The target was an acyl-CoA thioester hydrolase from Actinomycetes, a type of enzyme that cleaves acyl groups from coenzyme A. The site on it combined an exposed β-strand edge, a neighboring hydrophobic patch and loops rich in arginine.

Target sequence: MARYVYHCPLRWSDMDAFQHVNNARFLTLYEEARVALMFNGAKKFGLTSFAEGVVVARHEIDYLRPVDYGIGSGDGDSSPEVRIELWASEIRNAAFVVDYELFDDQKSAGKVASRARSVLVPFDLVAGRPRRISEAEREFLEAWRG

The binder was a 91-residue minibinder, mostly helical, with a strand near its C-terminus.

Starting design: SARVARVRAAAEAIIDDPDGDWTAEGHFAVLDALIEVIDDFPEGSPEREEFLDLLGQVLGVYQQFAREHPAELAAENAKDPNRKVVYEQSN

The predicted pose of the binder on its target:
Amino acid sequence: MARYVYHCPLRWSDMDAFQHVNNARFLTLYEEARVALMFNGAKKFGLTSFAEGVVVARHEIDYLRPVDYGIGSGDGDSSPEVRIELWASEIRNAAFVVDYELFDDQKSAGKVASRARSVLVPFDLVAGRPRRISEAEREFLEAWRG
Amino acid sequence: SARVARVRAAAEAIIDDPDGDWTAEGHFAVLDALIEVIDDFPEGSPEREEFLDLLGQVLGVYQQFAREHPAELAAENAKDPNRKVVYEQSN
């Protein structure tokens, strides 16, 4: 089982009036994790085609537990963070699915605070239409199949 | 097959009437069905190319829907505070 692990720093401005990470911010956190996998992780694999076009057809986010801005940190120069684990859960000819689990290790150690799922369609921007996943892309995604 | 014919008809209905009474979930159901049907056809076949084109057209209609109806999408998500569905536009 191969899950990509991304540590995403939180900002003070991410908090709502109840000192929890704003639900709207989760979309950005998941996007940063996905970019890290699909661009940075893929680049180390020798793959750059995802940067050329992928359409996000749908995101689903479940909010299971609040995420705090690291209240109780004794050091003001440490940024709190969340840990996001993500993997390819479905790999099809013209789409793939990335699943995510988000953890607030300071508050809910080992318990999932949020789950998400993205349906992704590779796109040929020159032709203006979807394309099939290449063999190289499939091999990369299979390496991260959860 | 009857399933393929139904999916083609559903896709064409959205494409031919983009201002119809469609929902975000209705668009996604058609998108998902198109993705599934594409797997039934061999690489390089005319049917696969047809359904890739249909998928692109339905995506385009939905992207325009999402741009034009942000309040409707927000109202749908307000019904369940523990769950959010987003149809994000890419590019």

Nothing here was measured in an experiment: the structures and binding effects are all computational predictions.

In the starting model, the binder's second helix ran past the target's Arg58, Arg92 and Ala95, while its third helix lay against the target's Val55, Ala57 and the loop from Arg129 to Arg132. The binder's strand paired with the target's exposed strand at His59, Ile61 and Tyr63. Each mutant was made from the best design so far and compared with it.

The first mutation was Ile35→Met, in the binder's second helix, where the isoleucine rested against the target's Arg92 and Ala95. For this variant, the interface with the target was predicted to be worse, and the starting design stayed in place. The mutant could not be positioned reliably on the target, so there were no new contacts to interpret. One possibility is that a compact, branched side chain fits this spot better than a long, flexible one.

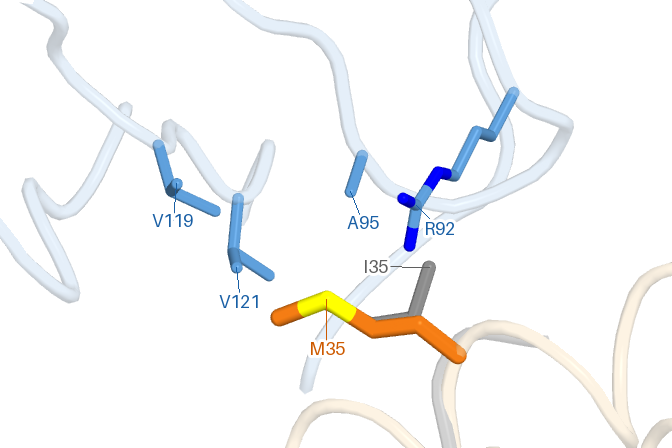
Ile35→Met beside the target's Arg92, Ala95, Val119 and Val121, with the old side chain in gray, the new one in orange and target residues in blue. Dashes in these pictures mark polar contacts in a single prediction; the description keeps to bonds found in a majority of the models.

Arg48→Asp reversed a charge in the third helix, where the binder's arginine sat close to the target's Arg132. Versus the starting design, this mutant was predicted to bind far better, and it became the best design so far. Asp48 lay against Arg132 and formed a salt bridge with it. Nearby, the binder's Glu43 gave up its own salt bridge to that arginine, and the target's Asn93 traded contacts with the binder's Asp39 for a hydrogen bond from the backbone of Ile38. The likely benefit was relief of the repulsion between two positive side chains, perhaps helped by the new attraction.

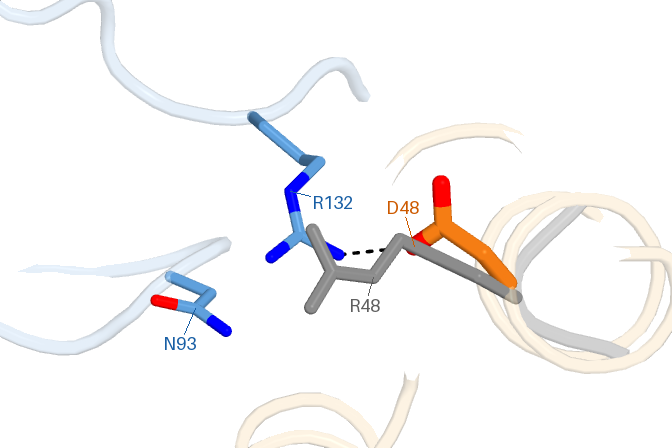
Arg48→Asp with the target's Asn93 and Arg132.

Further along the third helix, Leu55→Met replaced a leucine that leaned on the target's Pro130. With methionine introduced, the binder was expected to be neither tighter nor weaker, so leucine stayed. The longer side chain still touched Pro130 and also reached the target's Ala94 and Val121. That extra reach may have been offset by the cost of holding a more flexible side chain still.

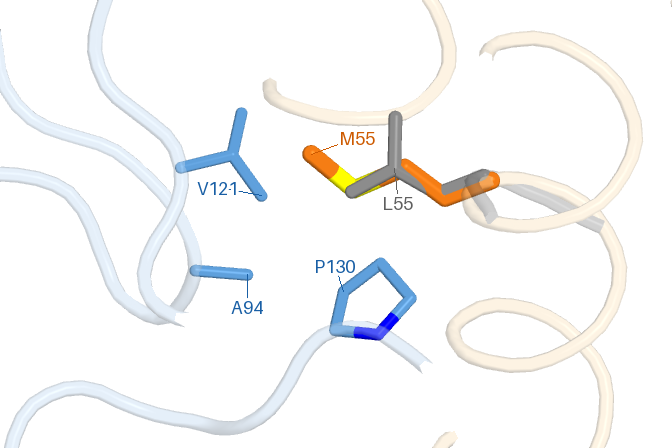
Leu55→Met among the target's Ala94, Val121 and Pro130.

Asp48→Phe put an aromatic ring in place of the aspartate that was salt-bridged to the target's Arg132. For this variant, modelled binding was essentially unchanged, and Asp48 was retained. The ring settled against the target's Asn93 and Arg132, while the binder's Glu43 recovered its salt bridge and Asp39 its contacts with Asn93. Since an uncharged ring did as well as an acid, the large earlier gain probably owed more to removing arginine than to any particular bond made by aspartate.

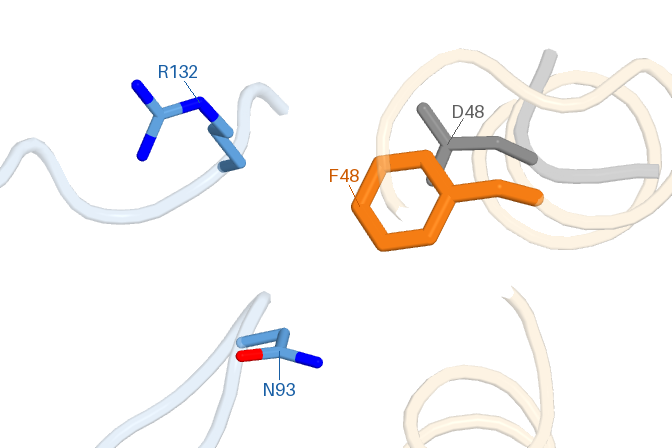
Asp48→Phe next to the target's Asn93 and Arg132.

Leu55→Ile changed the branching of the binder side chain that met the target's Pro130. Against the best design so far, it was predicted to bind equally well and was not kept. Isoleucine preserved the proline contact. With leucine, methionine and isoleucine all performing alike, this position seemed tolerant of shape, at least among medium-sized hydrophobic residues.

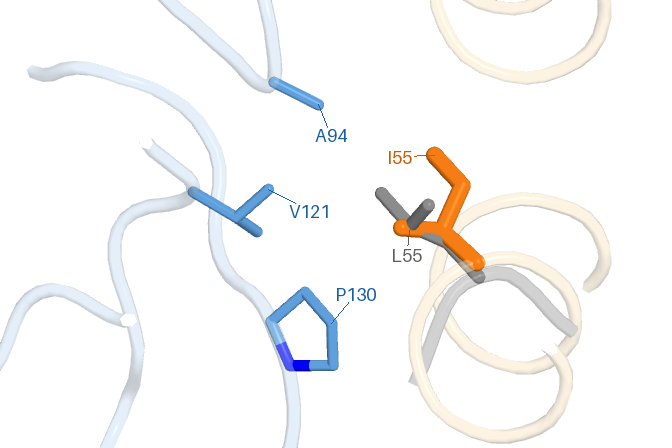
Leu55→Ile with the target's Ala94, Val121 and Pro130.

At the end of the binder's strand came Ser90→Phe. The serine had touched the target's Val54 and Val55 in the starting model, but had no consistent partner in the best design so far. Once phenylalanine was introduced, computed affinity neither rose nor fell appreciably, and serine remained. The ring lay on the target's Val55 and Val56, a chemically reasonable match, so the contacts alone do not explain the lack of a gain.

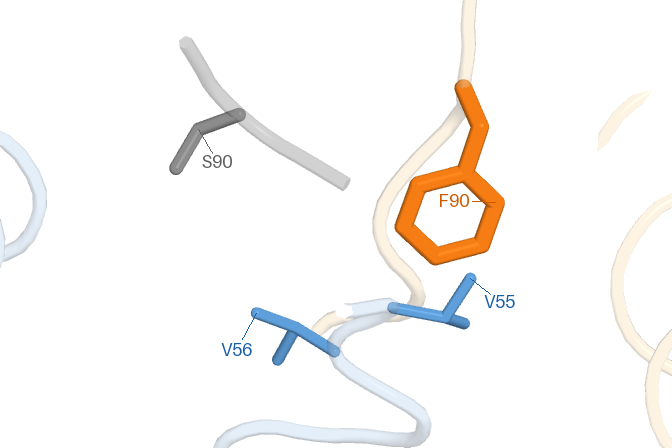
Ser90→Phe near the target's Val55 and Val56, with the old binder superimposed on the new pose.

Asn91→Asp added a negative charge to the binder's C-terminal residue, which only grazed the target's Arg34. The variant's interface was predicted to hold no differently, and the mutation was set aside. Aspartate made just a glancing contact with the target's Val54 and no salt bridge to Arg34. A loosely held chain end may gain little from an opposite charge nearby.

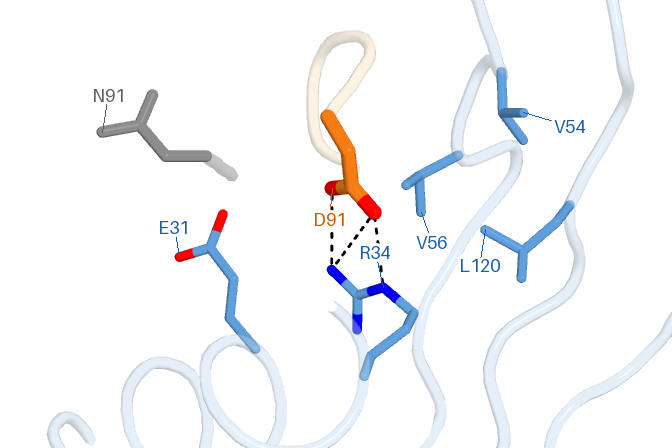
Asn91→Asp with the target's Glu31, Arg34, Val54 and Val56, the old binder overlaid on the new pose.

Glu43→Gln removed a charge from the loop between the second and third helices, where the glutamate lay against the target's Arg132. Compared with the best design so far, predicted binding was about equal, so Glu43 stayed. Glutamine kept the same contact. With the binder's Asp48 already supplying the salt bridge to Arg132, a second acid was probably dispensable.

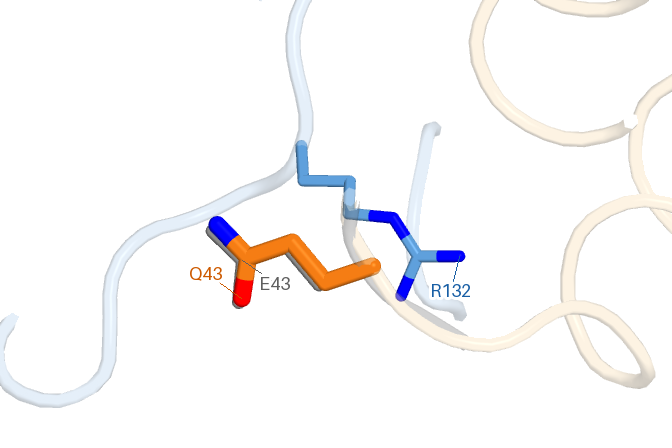
Glu43→Gln alongside the target's Arg132.

Gln64→Glu altered a third-helix residue that had no lasting contact with the target. With this mutation in place, the binder was modelled as neither stronger nor weaker, and glutamine was kept. The glutamate found no partner either, presumably because it sat too far from the target for its charge to matter.

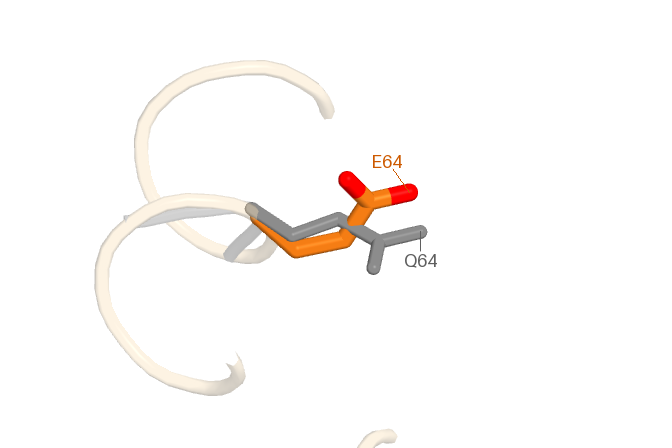
Gln64→Glu on the binder, with no target residue near enough to show.

Glu88→Gly removed a side chain from the binder's strand. The glutamate had sat near the target's Glu31 and hydrogen-bonded to His59 in the starting model, but by now it only brushed that histidine. For the glycine variant, the interface was predicted to bind better, and the mutation joined Asp48 in the best design so far. Gly88 made a backbone-to-backbone hydrogen bond with the target's Val56, extending the strand pairing. Glycine is usually a poor strand former, but here its flexibility may have let the backbone approach the target's edge. Losing an acid in the neighborhood of Glu31 could also have helped.

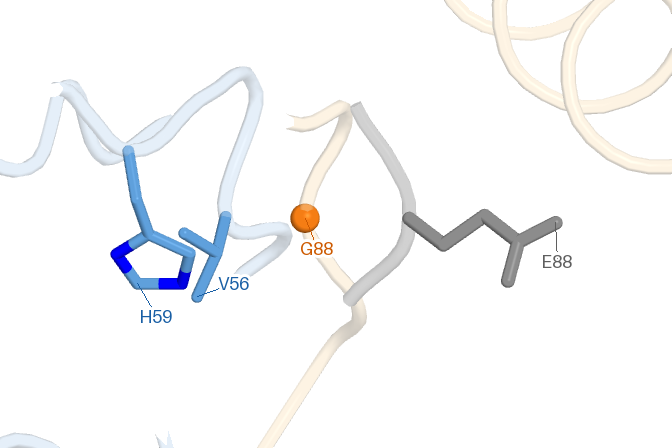
Glu88→Gly with the target's Val56 and His59.

Phe28→Asp/Ile35→Arg made two hydrophobic residues of the second helix charged. Phe28 had rested on the target's Arg58, and Ile35 on its Arg92 and Ala95. Versus the best design so far, the double mutant was predicted to bind worse and was dropped. It did form new salt bridges, from Asp28 to the target's Arg58 and from Arg35 to the target's Glu90, but Arg35 also came close to the positive Arg92. That repulsion, along with the cost of stripping water from charged groups, may have outweighed the new pairs. Neither mutation was tried alone, so the loss cannot be assigned to one of them.

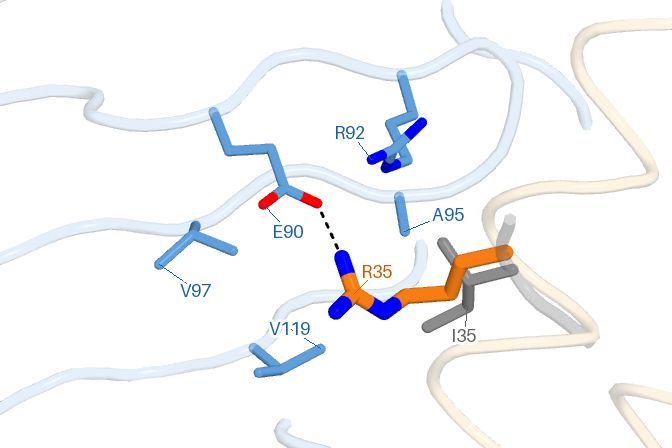
Ile35→Arg among the target's Glu90, Arg92, Ala95, Val97 and Val119.

Asp32→Glu/Tyr62→Glu changed both the second and third helices. Asp32 had been salt-bridged to the target's Arg58, while Tyr62 had no stable contact across the interface. Once the pair was introduced, the design became a tighter binder in the prediction, and both mutations were carried forward. Glu32 held no steady partner, and Glu62 only skimmed the target's Ala57. Elsewhere, however, the binder's Glu25 gained a salt bridge to Arg58, and Phe28 gained contact with the target's Ala57 and Val119. The benefit may therefore have been indirect, through better seating of the second helix, and neither mutation can be credited separately.

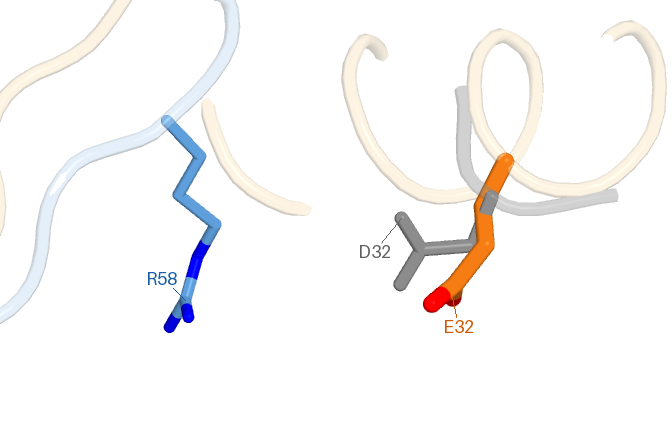
Asp32→Glu and the target's Arg58.

Glu76→Asp shortened an acid in the fourth helix that did not engage the target. For this variant, computed binding was much the same, and Glu76 stayed. Aspartate also remained out of contact, so there was probably little for the interface to respond to.

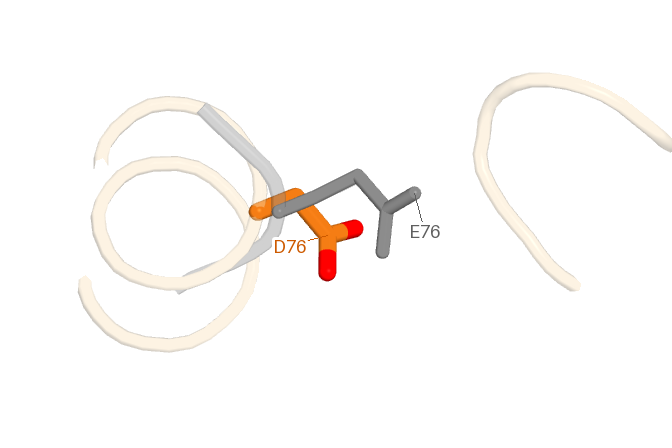
Glu76→Asp on the binder, with no target residue within drawing range.

Glu36→Asp made the same substitution in the second helix, where the glutamate lightly touched the target's Arg92. Relative to the best design so far, the mutant was expected to bind equally well and was not adopted. Asp36 formed a salt bridge with Arg92. That arginine was already paired with the binder's Asp39, which may explain why another acid added little.

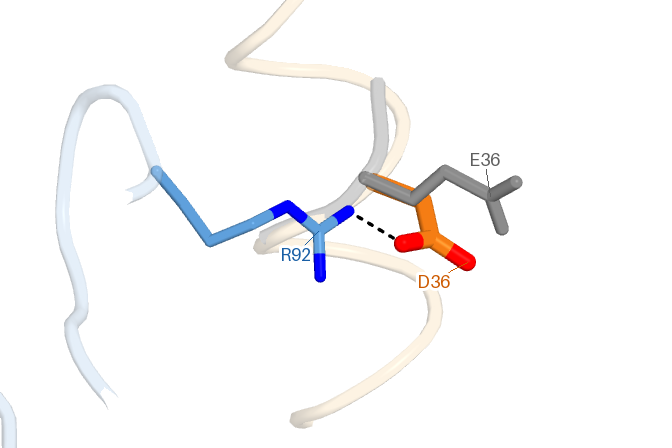
Glu36→Asp beside the target's Arg92.

Asn91→Gln lengthened the binder's terminal side chain. By this stage the asparagine hydrogen-bonded to the target's Arg34, lay against Val54 and paired with that valine's backbone. With glutamine in place, predicted binding was neither tighter nor weaker, so Asn91 remained. Glutamine kept all these interactions and added some contact with Arg34. The two amides appeared to do the same job, and the backbone bond was available to either.

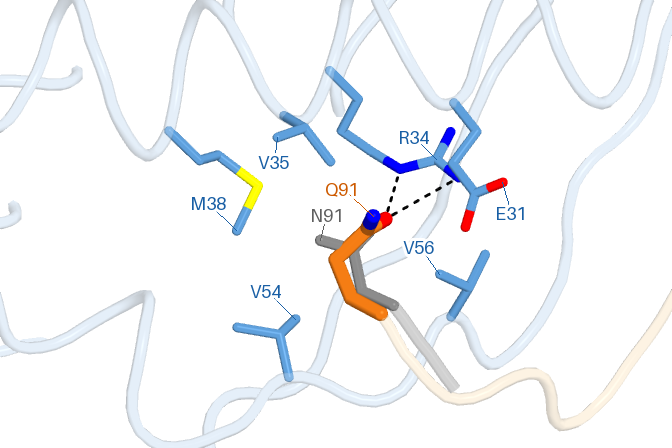
Asn91→Gln with nearby target residues, including Glu31, Arg34, Val54 and Val56.

Glu49→Asp/Leu52→Ile changed two third-helix residues. Glu49 had a salt bridge to the target's Arg129, and Leu52 sat against its Pro130 and Arg131. This variant's interface was predicted to bind no differently, and neither mutation was kept. Asp49 preserved the salt bridge, while Ile52 stayed on Pro130 and touched Arg132 in place of Arg131. The binder's Phe41 lost a backbone hydrogen bond to Arg132, and its Val85 picked up contact with the target's Glu60. Keeping an acid and a hydrophobic residue in these places was apparently enough.

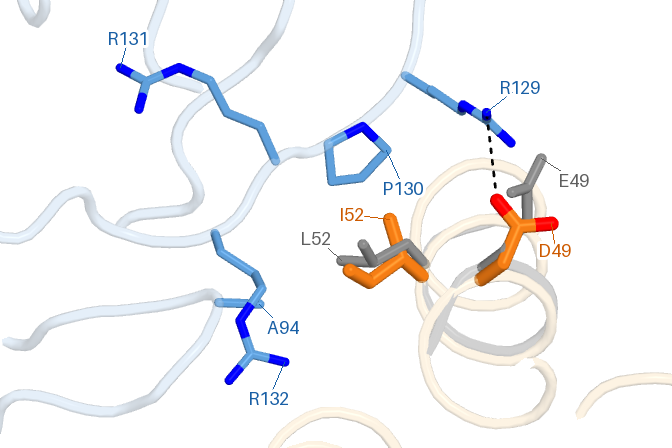
Glu49→Asp/Leu52→Ile with the target's Ala94, Arg129, Pro130, Arg131 and Arg132.

The best design overall carried Asp32→Glu/Arg48→Asp/Tyr62→Glu/Glu88→Gly. It was predicted to bind far better than the starting design, with a confidently modelled interface.

Final design: SARVARVRAAAEAIIDDPDGDWTAEGHFAVLEALIEVIDDFPEGSPEDEEFLDLLGQVLGVEQQFAREHPAELAAENAKDPNRKVVYGQSN

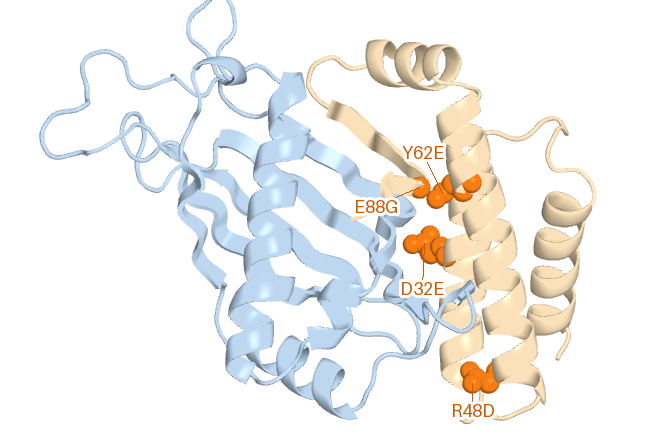
The whole final complex, with the target in pale blue, the binder in pale orange and side chains that differ from the start as orange spheres.

For this target, the predictions favor a binder that pairs with the exposed strand and covers the hydrophobic surface beside it. Binder residues from Asn82 to Asn91 made backbone hydrogen bonds along the target's Val54 to Tyr63, with glycine preferred over glutamate at position 88. On the helices, Phe28, Ile35, Ile38, Leu52, Leu55 and Leu59 supplied the hydrophobic contact. Position 55 accepted several shapes, whereas position 35 did best with isoleucine among the variants tried.

Around that core, the models favor acids facing the target's arginines: the binder's Glu25 at Arg58, Asp39 at Arg92, Glu49 at Arg129 and Asp48 at Arg132, although phenylalanine served equally well at 48. Glutamates at 32 and 62 were favored as a pair, despite little direct contact. The predictions argue against arginine at 48, methionine at 35, and charged residues at 28 and 35 together. They also give little reason to add contacts for their own sake, since an extra salt bridge or a larger hydrophobic side chain often left predicted binding where it was.